A binder at this site has to cover greasy patches of helix and loop while satisfying the charged side chains that lie between them. Hiding nonpolar surface from water generally helps, but burying a charge without a partner is costly. The target is ribonuclease 3 from candidate phyla bacteria, possibly just one domain of it, and the binder is a nanobody. The structures and binding effects described here may be plausible, but all are computed rather than measured.

Target sequence: MRPASRTSRWRCRTPSDSAAPTPPSPSKSIERSFVAVDPARLAELQQRLAYRFRDADLLARALTHSSYANEHPLLDHNEALAFVGDAALSLVVAERLCADDPAAPVGVLTPRRAELVSGAALARWATALDVGGLVRLGRGEAATGGATRESILATTLEALLGAMYVEAGLDPVRRAVAHLASW

Starting nanobody: QVQLQESGGGLVQAGGSLRLSCAASGTNIRYKAMGWYRQAPGKEREFVATIKLFGFTNYADSVKGRFTISRDNAKNTVYLQMNSLKPEDTAVYYCAVASLMPRGRLGPIAYWGQGTQVTVSS

Co-folded model of the target and the binder:
């Protein structure tokens, strides 16, 4: 029996199964069925983040879960953006904690930061922003309640912050955290 | 409108090298996944390589170690360096880009170039 440590069959690497669907001819675009995303809600999200993306594809990528991208071999998903966004968020939260309580010892600050950027905290923030209605999920993930799943909501919020960072640096991330601090 | 123009194809002896270029216009490739595909006569188009945000790359097993995809964002151009070419690499090579929100619409569309012929003689 093989060890469970190698059980993940899903990877964020090869975009296609070369034995599977045929890309269209050169004169045609590849179009795939997808869960529709309301453009007005994308505008509302950006307003609540206090940031307007200059590249709409970057915003769309941040909202694209791997389950969706794996169904579309030419697509990229949000995990790399989430990885970067996790770091940017942690930095911005650390800056704020130090500024708010300059005398606090590191032993107090470290667990406080961990609570503020926990998966549960990020999922609550993402829920308040209605991120679940905007994330693109594959059919299986959507059918099993992926739009309300803590890990997906947290990762998607991190990816949004990561996309903001990639496009415009830390200042948008600082503003988003400050804007949402009254949550 | 998005346009992709491949160049650099040609005839080469087995074991030789070629470098393909794909110049993009009407879209900024900086934040997008770009790919190379190929189609041999009588066969389906198959994946060759992709390059993604942050420079992450993936390759088909048949070309891994021999082909290298790269990108120059300043020139809005993607490249495929093909080394140790084999007769089975003979195909029309196509550049592709996927847009996740084309023209403000929700949904992915792939754009393709017209292709460049690569012929590897034994």
């Amino acid at each position: 029996m093989r060890p469970a440590s190698r059980t993940s069959r899903w990877r964020c690497r090869t975009p296609s199964d070369s034995a599977a669907p045929t890309p269209p001819s050169p004169s045609k675009s590849i179009e795939r069925s997808f869960v529709a995303v309301d453009p007005a809600r994308l505008a509302e999200l950006q307003q609540r983040l206090a940031y307007r993306f200059r590249d709409a594809d970057l915003l769309a990528r941040a909202l694209t879960h791997s389950s969706y991208a794996n169904e579309h071999p030419l697509l990229d998903h949000n995990e790399a953006l989430a990885f970067v966004g996790d770091a940017a968020l942690s930095l911005v939260v650390a800056e704020r904690l130090c500024a708010d309580d300059p005398a606090a010892p590191v032993g107090v600050l470290t667990p406080r930061r961990a609570e503020l950027v926990s998966g549960a905290a990020l999922a609550r923030w993402a829920t308040a922003l209605d991120v679940g209605g905007l994330v693109r999920l594959g059919r299986g993930e959507a059918a099993t309640g992926g739009a309300t799943r803590e890990s997906i909501l947290a990762t998607t919020l991190e990816a949004l912050l990561g996309a903001m960072y990639v496009e415009a640096g830390l200042d948008p991330v600082r503003r988003a955290v400050a804007h949402l601090a009254s949550w | 409108q998005v346009q992709l123009q491949e160049s650099g194809g040609g005839l080469v002896q087995a074991g030789g090298s070629l470098r393909l270029s794909c110049a993009a216009s009407g879209t900024n490739i900086r934040y997008k996944a770009m790919g190379w595909y190929r189609q041999a006569p009588g066969k389906e188009r198959e994946f060759v390589a992709t390059i993604k945000l942050f420079g992450f790359t993936n390759y088909a097993d048949s070309v891994k170690g021999r082909f290298t995809i790269s990108r120059d964002n300043a020139k809005n151009t993607v490249y495929l360096q093909m080394n140790s070419l084999k007769p089975e690499d003979t195909a029309v090579y196509y550049c592709a880009v996927a847009s996740l929100m084309p023209r403000g619409r929700l949904g992915p569309i792939a754009y393709w170039g017209q292709g460049t012929q690569v012929t590897v003689s034994s």

Residues are numbered sequentially along each chain, not by an antibody scheme. All mutations are in the binder, and each variant is built on and compared with the running best, initially the starting nanobody.

## Variant 1

What happens with F54W and A98I?

Prediction: Predicted affinity falls steeply. Binder F54, in CDR2, rests against target A80, V84 and V166, while A98, in CDR3, touches target L74. The variant cannot be placed reliably. Both side chains grow, so crowding at either site is a possible cause.

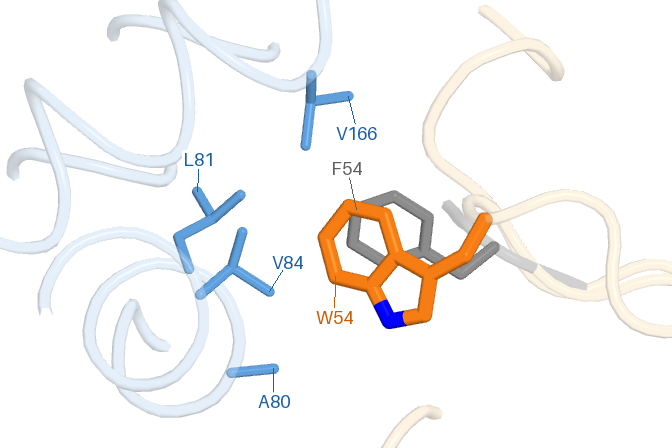
F54W beside target A80, L81, V84 and V166, with the old side chain gray, the new one orange and target residues blue. Here and below, any dashes link polar atoms that lie close in one sampled model; a bond that most other predictions lack is treated as absent in the text.

## Variant 2

How do Y31S and K52P fare?

Prediction: The calculation strongly disfavors the pair. Binder Y31, in CDR1, lies against target D55, L58 and V166, and K52, in CDR2, against target D76. No dependable complex emerges. Serine gives up the ring, while proline removes a charge and constrains the backbone; either could matter.

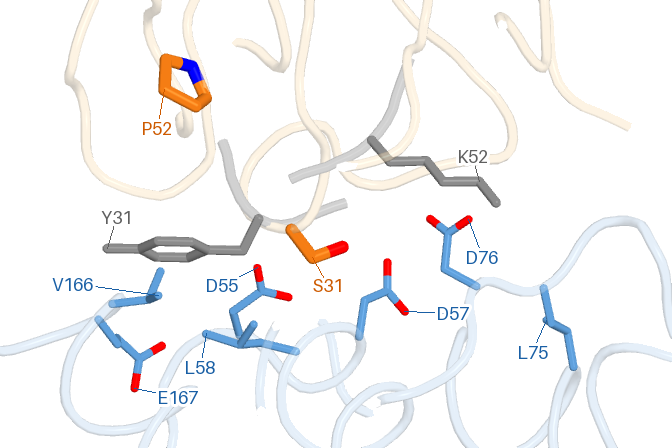
Y31S and K52P near target D55, L58, D76 and V166.

## Variant 3

What do Y31Q and T50H do?

Prediction: Binding is predicted to weaken greatly, leaving the pose uncertain. Polar glutamine may cover target L58 and V166 less well than tyrosine. Binder T50, in CDR2, has no lasting target contact, but a bulkier histidine could disturb its neighbors.

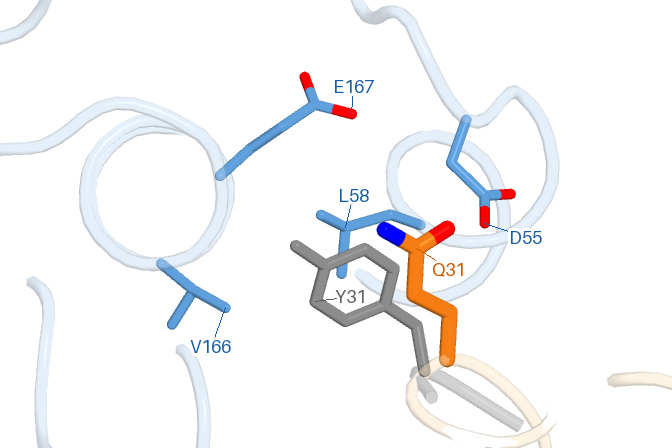
Y31Q overlaid on the earlier pose, near target D55, L58 and V166.

## Variant 4

What follows from Y31A with N58D?

Prediction: This variant is far less likely to bind, by the model, which finds no convincing arrangement. Alanine probably cannot span the surface that binder Y31 covers. Binder N58, in CDR2, makes no consistent contact, though its new negative charge may contribute.

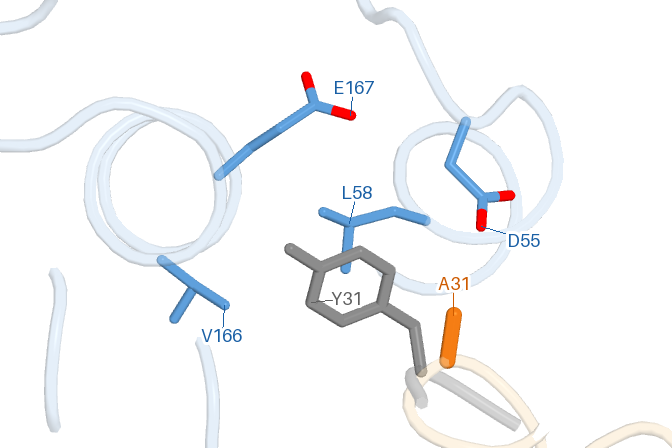
Y31A overlaid on the earlier pose, near target D55, L58 and V166.

## Variant 5

How does Y31F combine with L100P?

Prediction: Predicted affinity drops sharply, and no reliable pose remains. Binder L100, in CDR3, nestles against target A60, R61 and L75, and its backbone hydrogen-bonds to target D57 and R136. Phenylalanine keeps the ring at 31, whereas proline lacks a backbone NH, making L100P the likelier culprit.

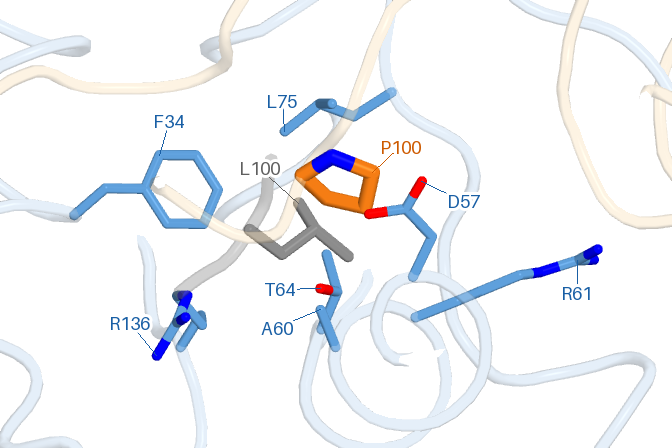
L100P among target D57, A60, R61, L75 and R136.

## Variant 6

What is the effect of F54G?

Prediction: The calculation strongly disfavors it and cannot settle on a complex. Glycine removes the ring covering target A80, V84 and V166 and may also loosen CDR2. This single mutation suggests that the nonpolar patch needs filling.

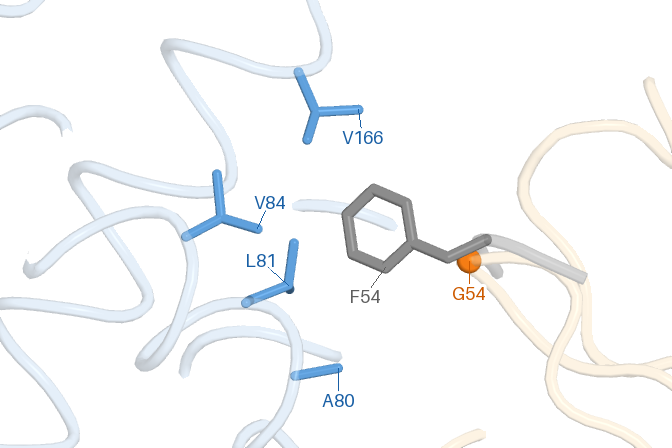
F54G overlaid on the earlier pose, near target A80, L81, V84 and V166.

## Variant 7

What about K52Q and L100N?

Prediction: The pair is predicted to weaken binding severely. Glutamine removes the positive charge near target D76, and asparagine puts a polar amide where leucine meets target A60 and L75. Without a trustworthy structure or separate variants, their effects cannot be untangled.

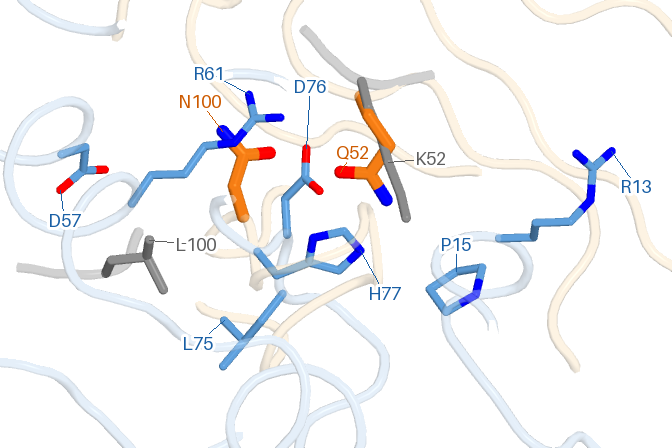
L100N and K52Q overlaid on the earlier pose, near target D57, R61, L75 and D76.

## Variant 8

What does A33T change?

Prediction: Predicted affinity rises, and this variant becomes the running best. Binder A33, in CDR1, only grazes target L74 and D76. In a shifted pose, threonine presses against L74 and hydrogen-bonds to D76. Its methyl and hydroxyl groups seem well matched to these unlike neighbors.

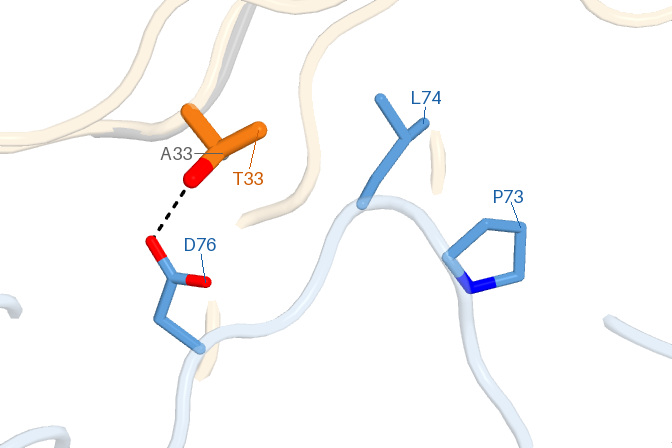
A33T near target P73, L74 and D76, with the old binder overlaid on the new pose.

## Variant 9

How do K52R and S99N perform?

Prediction: By the model, binding becomes much less likely, with no well-defined pose. Binder K52 now only brushes target D76, while S99, in CDR3, hydrogen-bonds to target D57. Arginine preserves the charge, so a poor fit of the larger asparagine is plausible, though unproven.

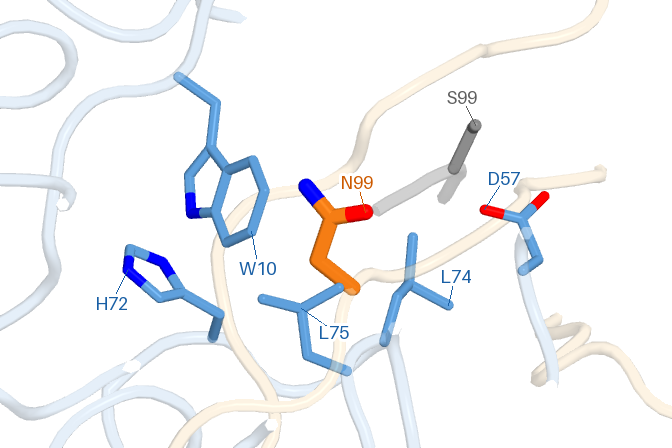
S99N overlaid on the earlier pose, near target D57, L74 and L75.

## Variant 10

What comes of K32R and A110V?

Prediction: The calculation favors the pair, which joins A33T in the running best. In CDR1, arginine retains lysine's salt bridges to target D55 and D57. In CDR3, A110 touches target W10, whereas valine meets target I30 and L74. The pose shifts, and binder framework W112 gains target P26. Better nonpolar packing may explain the gain, but neither mutation is tested alone.

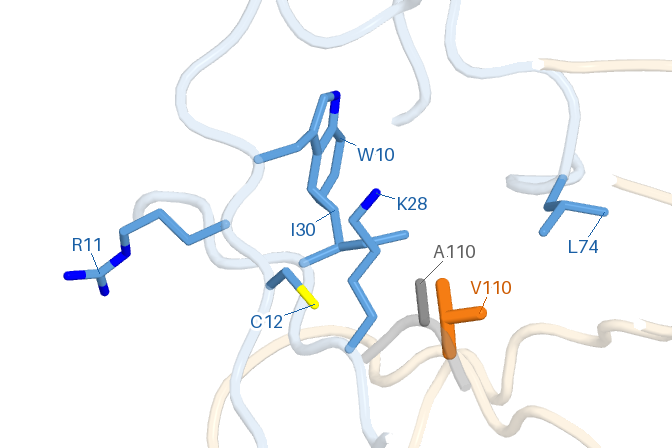
A110V near target W10, I30 and L74.

## Variant 11

What happens when Y31F accompanies L100T?

Prediction: Predicted affinity falls a long way. F31 keeps tyrosine's contacts and adds target E167. T100 touches target A60 and L75 and keeps the backbone bond to R136, but loses the one to D57 and the packing on R61 and D76. As the pose shifts, binder T33 leaves target L74 and W112 leaves P26. These losses point toward L100T without isolating it.

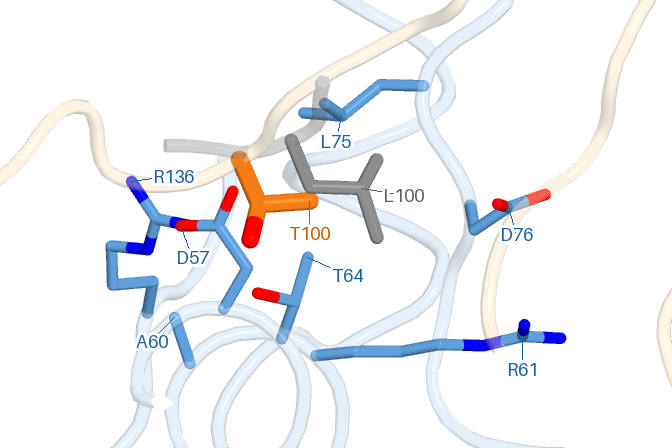
L100T among target D57, A60, R61, L75 and R136.

## Variant 12

What do R105V and L106V do in CDR3?

Prediction: Predicted affinity is essentially unchanged, so the running best stays. Binder R105 only skims target F34, and V105 has no stable contact. V106 rests on F34 as leucine does, which may explain the tolerance, although the pose shifts and binder W112 loses target P26.

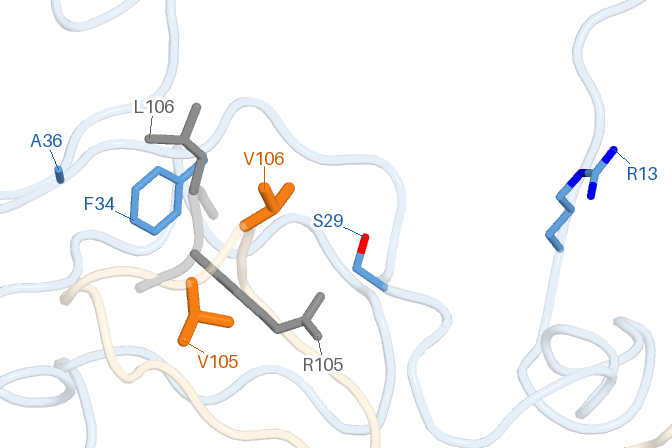
L106V and R105V near target S29, F34 and A36.

## Variant 13

And R105K with L106I?

Prediction: The calculation has no real preference, and neither mutation is kept. The pose moves, K105 makes no lasting contact, and I106 still meets target F34. That ring appears to accept several aliphatic partners.

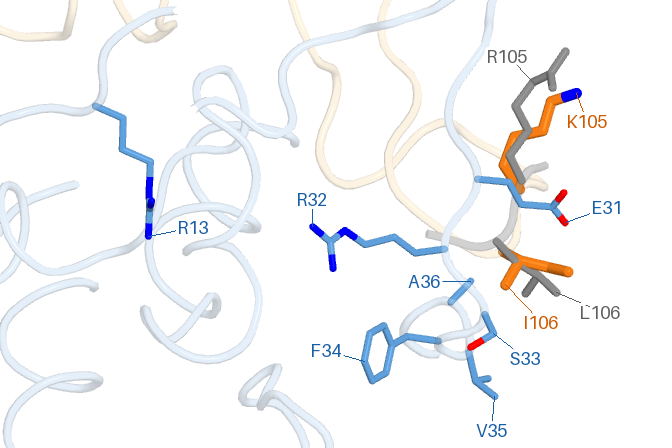
L106I and R105K near target E31, F34 and A36.

## Variant 14

How do G35N and I109Y fare?

Prediction: The pair is predicted to strengthen binding and is carried forward. Binder position 35, in CDR1, only grazes target L74 before and after. In CDR3, I109 brushes target S29, while tyrosine lies against S29 and I30. The pose shifts: binder framework R45 gains target P23, W112 trades P26 for P24, T33 loses L74, and V110 loses I30. The broad ring may cover this loop better, but credit belongs to the pair.

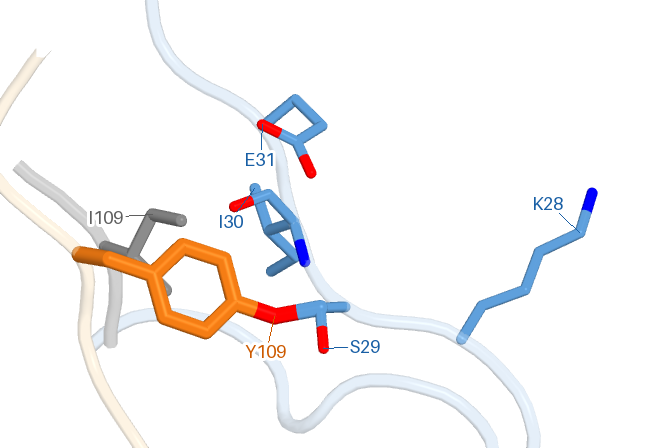
I109Y beside target K28, S29, I30 and E31.

## Variant 15

What does N28Q do?

Prediction: The variant is less likely to bind, by the model. Either amide at this CDR1 position hardly reaches target D55, so local contacts do not explain the result. The pose shifts and binder F54 loses target A80, suggesting an indirect effect.

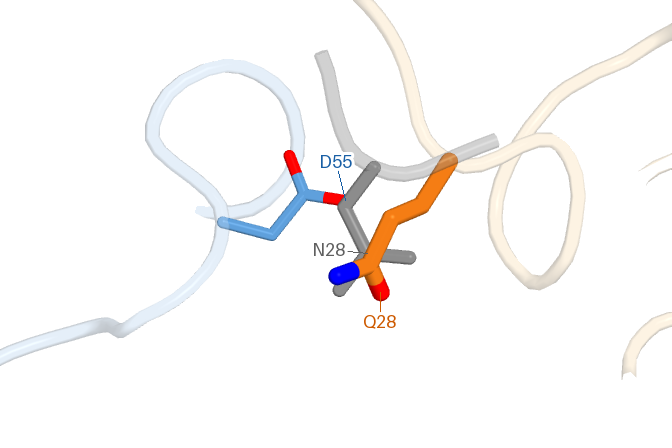
N28Q near target D55.

## Variant 16

What is the effect of L53K and L100S?

Prediction: The calculation heavily disfavors them and yields no credible pose. Lysine brings a charge to where binder L53, in CDR2, meets target L81. Serine removes most of the side chain lying against target A60, R61 and L75. Either could undo nonpolar packing.

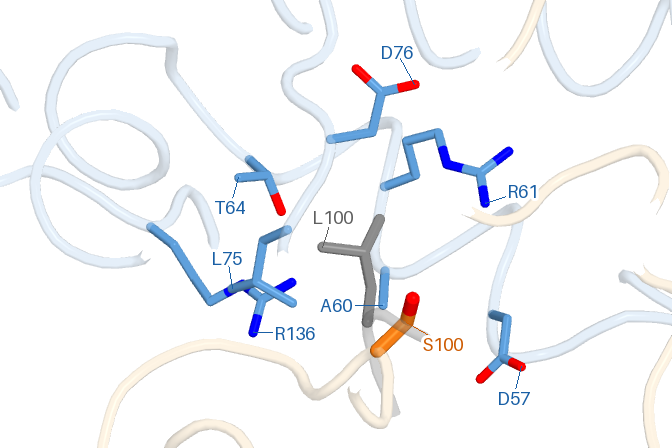
L100S near target D57, A60, R61 and L75.

## What this target wants

The best design overall is variant 14, carrying K32R, A33T, G35N, I109Y and A110V. Its modelled interface is confident, and its predicted binding is far better than at the start.

Final nanobody: QVQLQESGGGLVQAGGSLRLSCAASGTNIRYRTMNWYRQAPGKEREFVATIKLFGFTNYADSVKGRFTISRDNAKNTVYLQMNSLKPEDTAVYYCAVASLMPRGRLGPYVYWGQGTQVTVSS

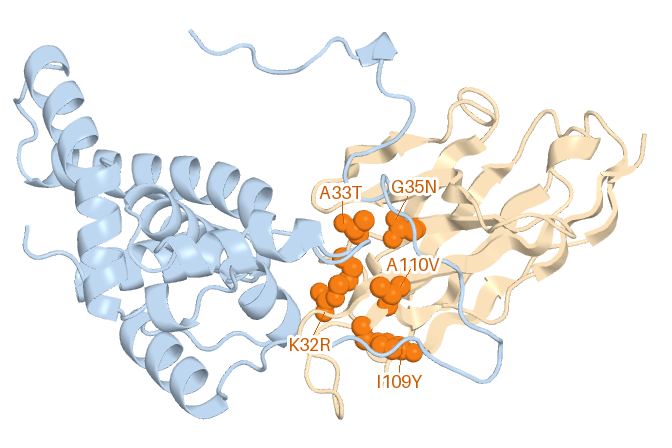
The final complex, with the target pale blue, the binder pale orange and side chains that differ from the start as orange spheres.

The predictions favor polar partners for the target's aspartates: a positive side chain at binder 32 for D55 and D57, threonine at 33 for D76, and S99 plus the backbone of L100 and M101 for D57.

Around these, they favor nonpolar cover. Binder F54 sits on target A80, V84 and V166, Y31 on L58 and V166, L53 on L81, and L100 on A60, R61 and L75. Binder Y109 covers target S29 and I30, while V110 and framework Y37 and W112 meet L74. Positions 105 and 106 look more forgiving, although R105 forms a salt bridge with target E31 in the final model.

The predictions argue most directly against stripping the ring from 54 or lengthening N28 to glutamine. Every variant that replaces Y31, K52 or L100 also fares much worse, but each carries a second mutation, so keeping those residues is prudent rather than individually proven.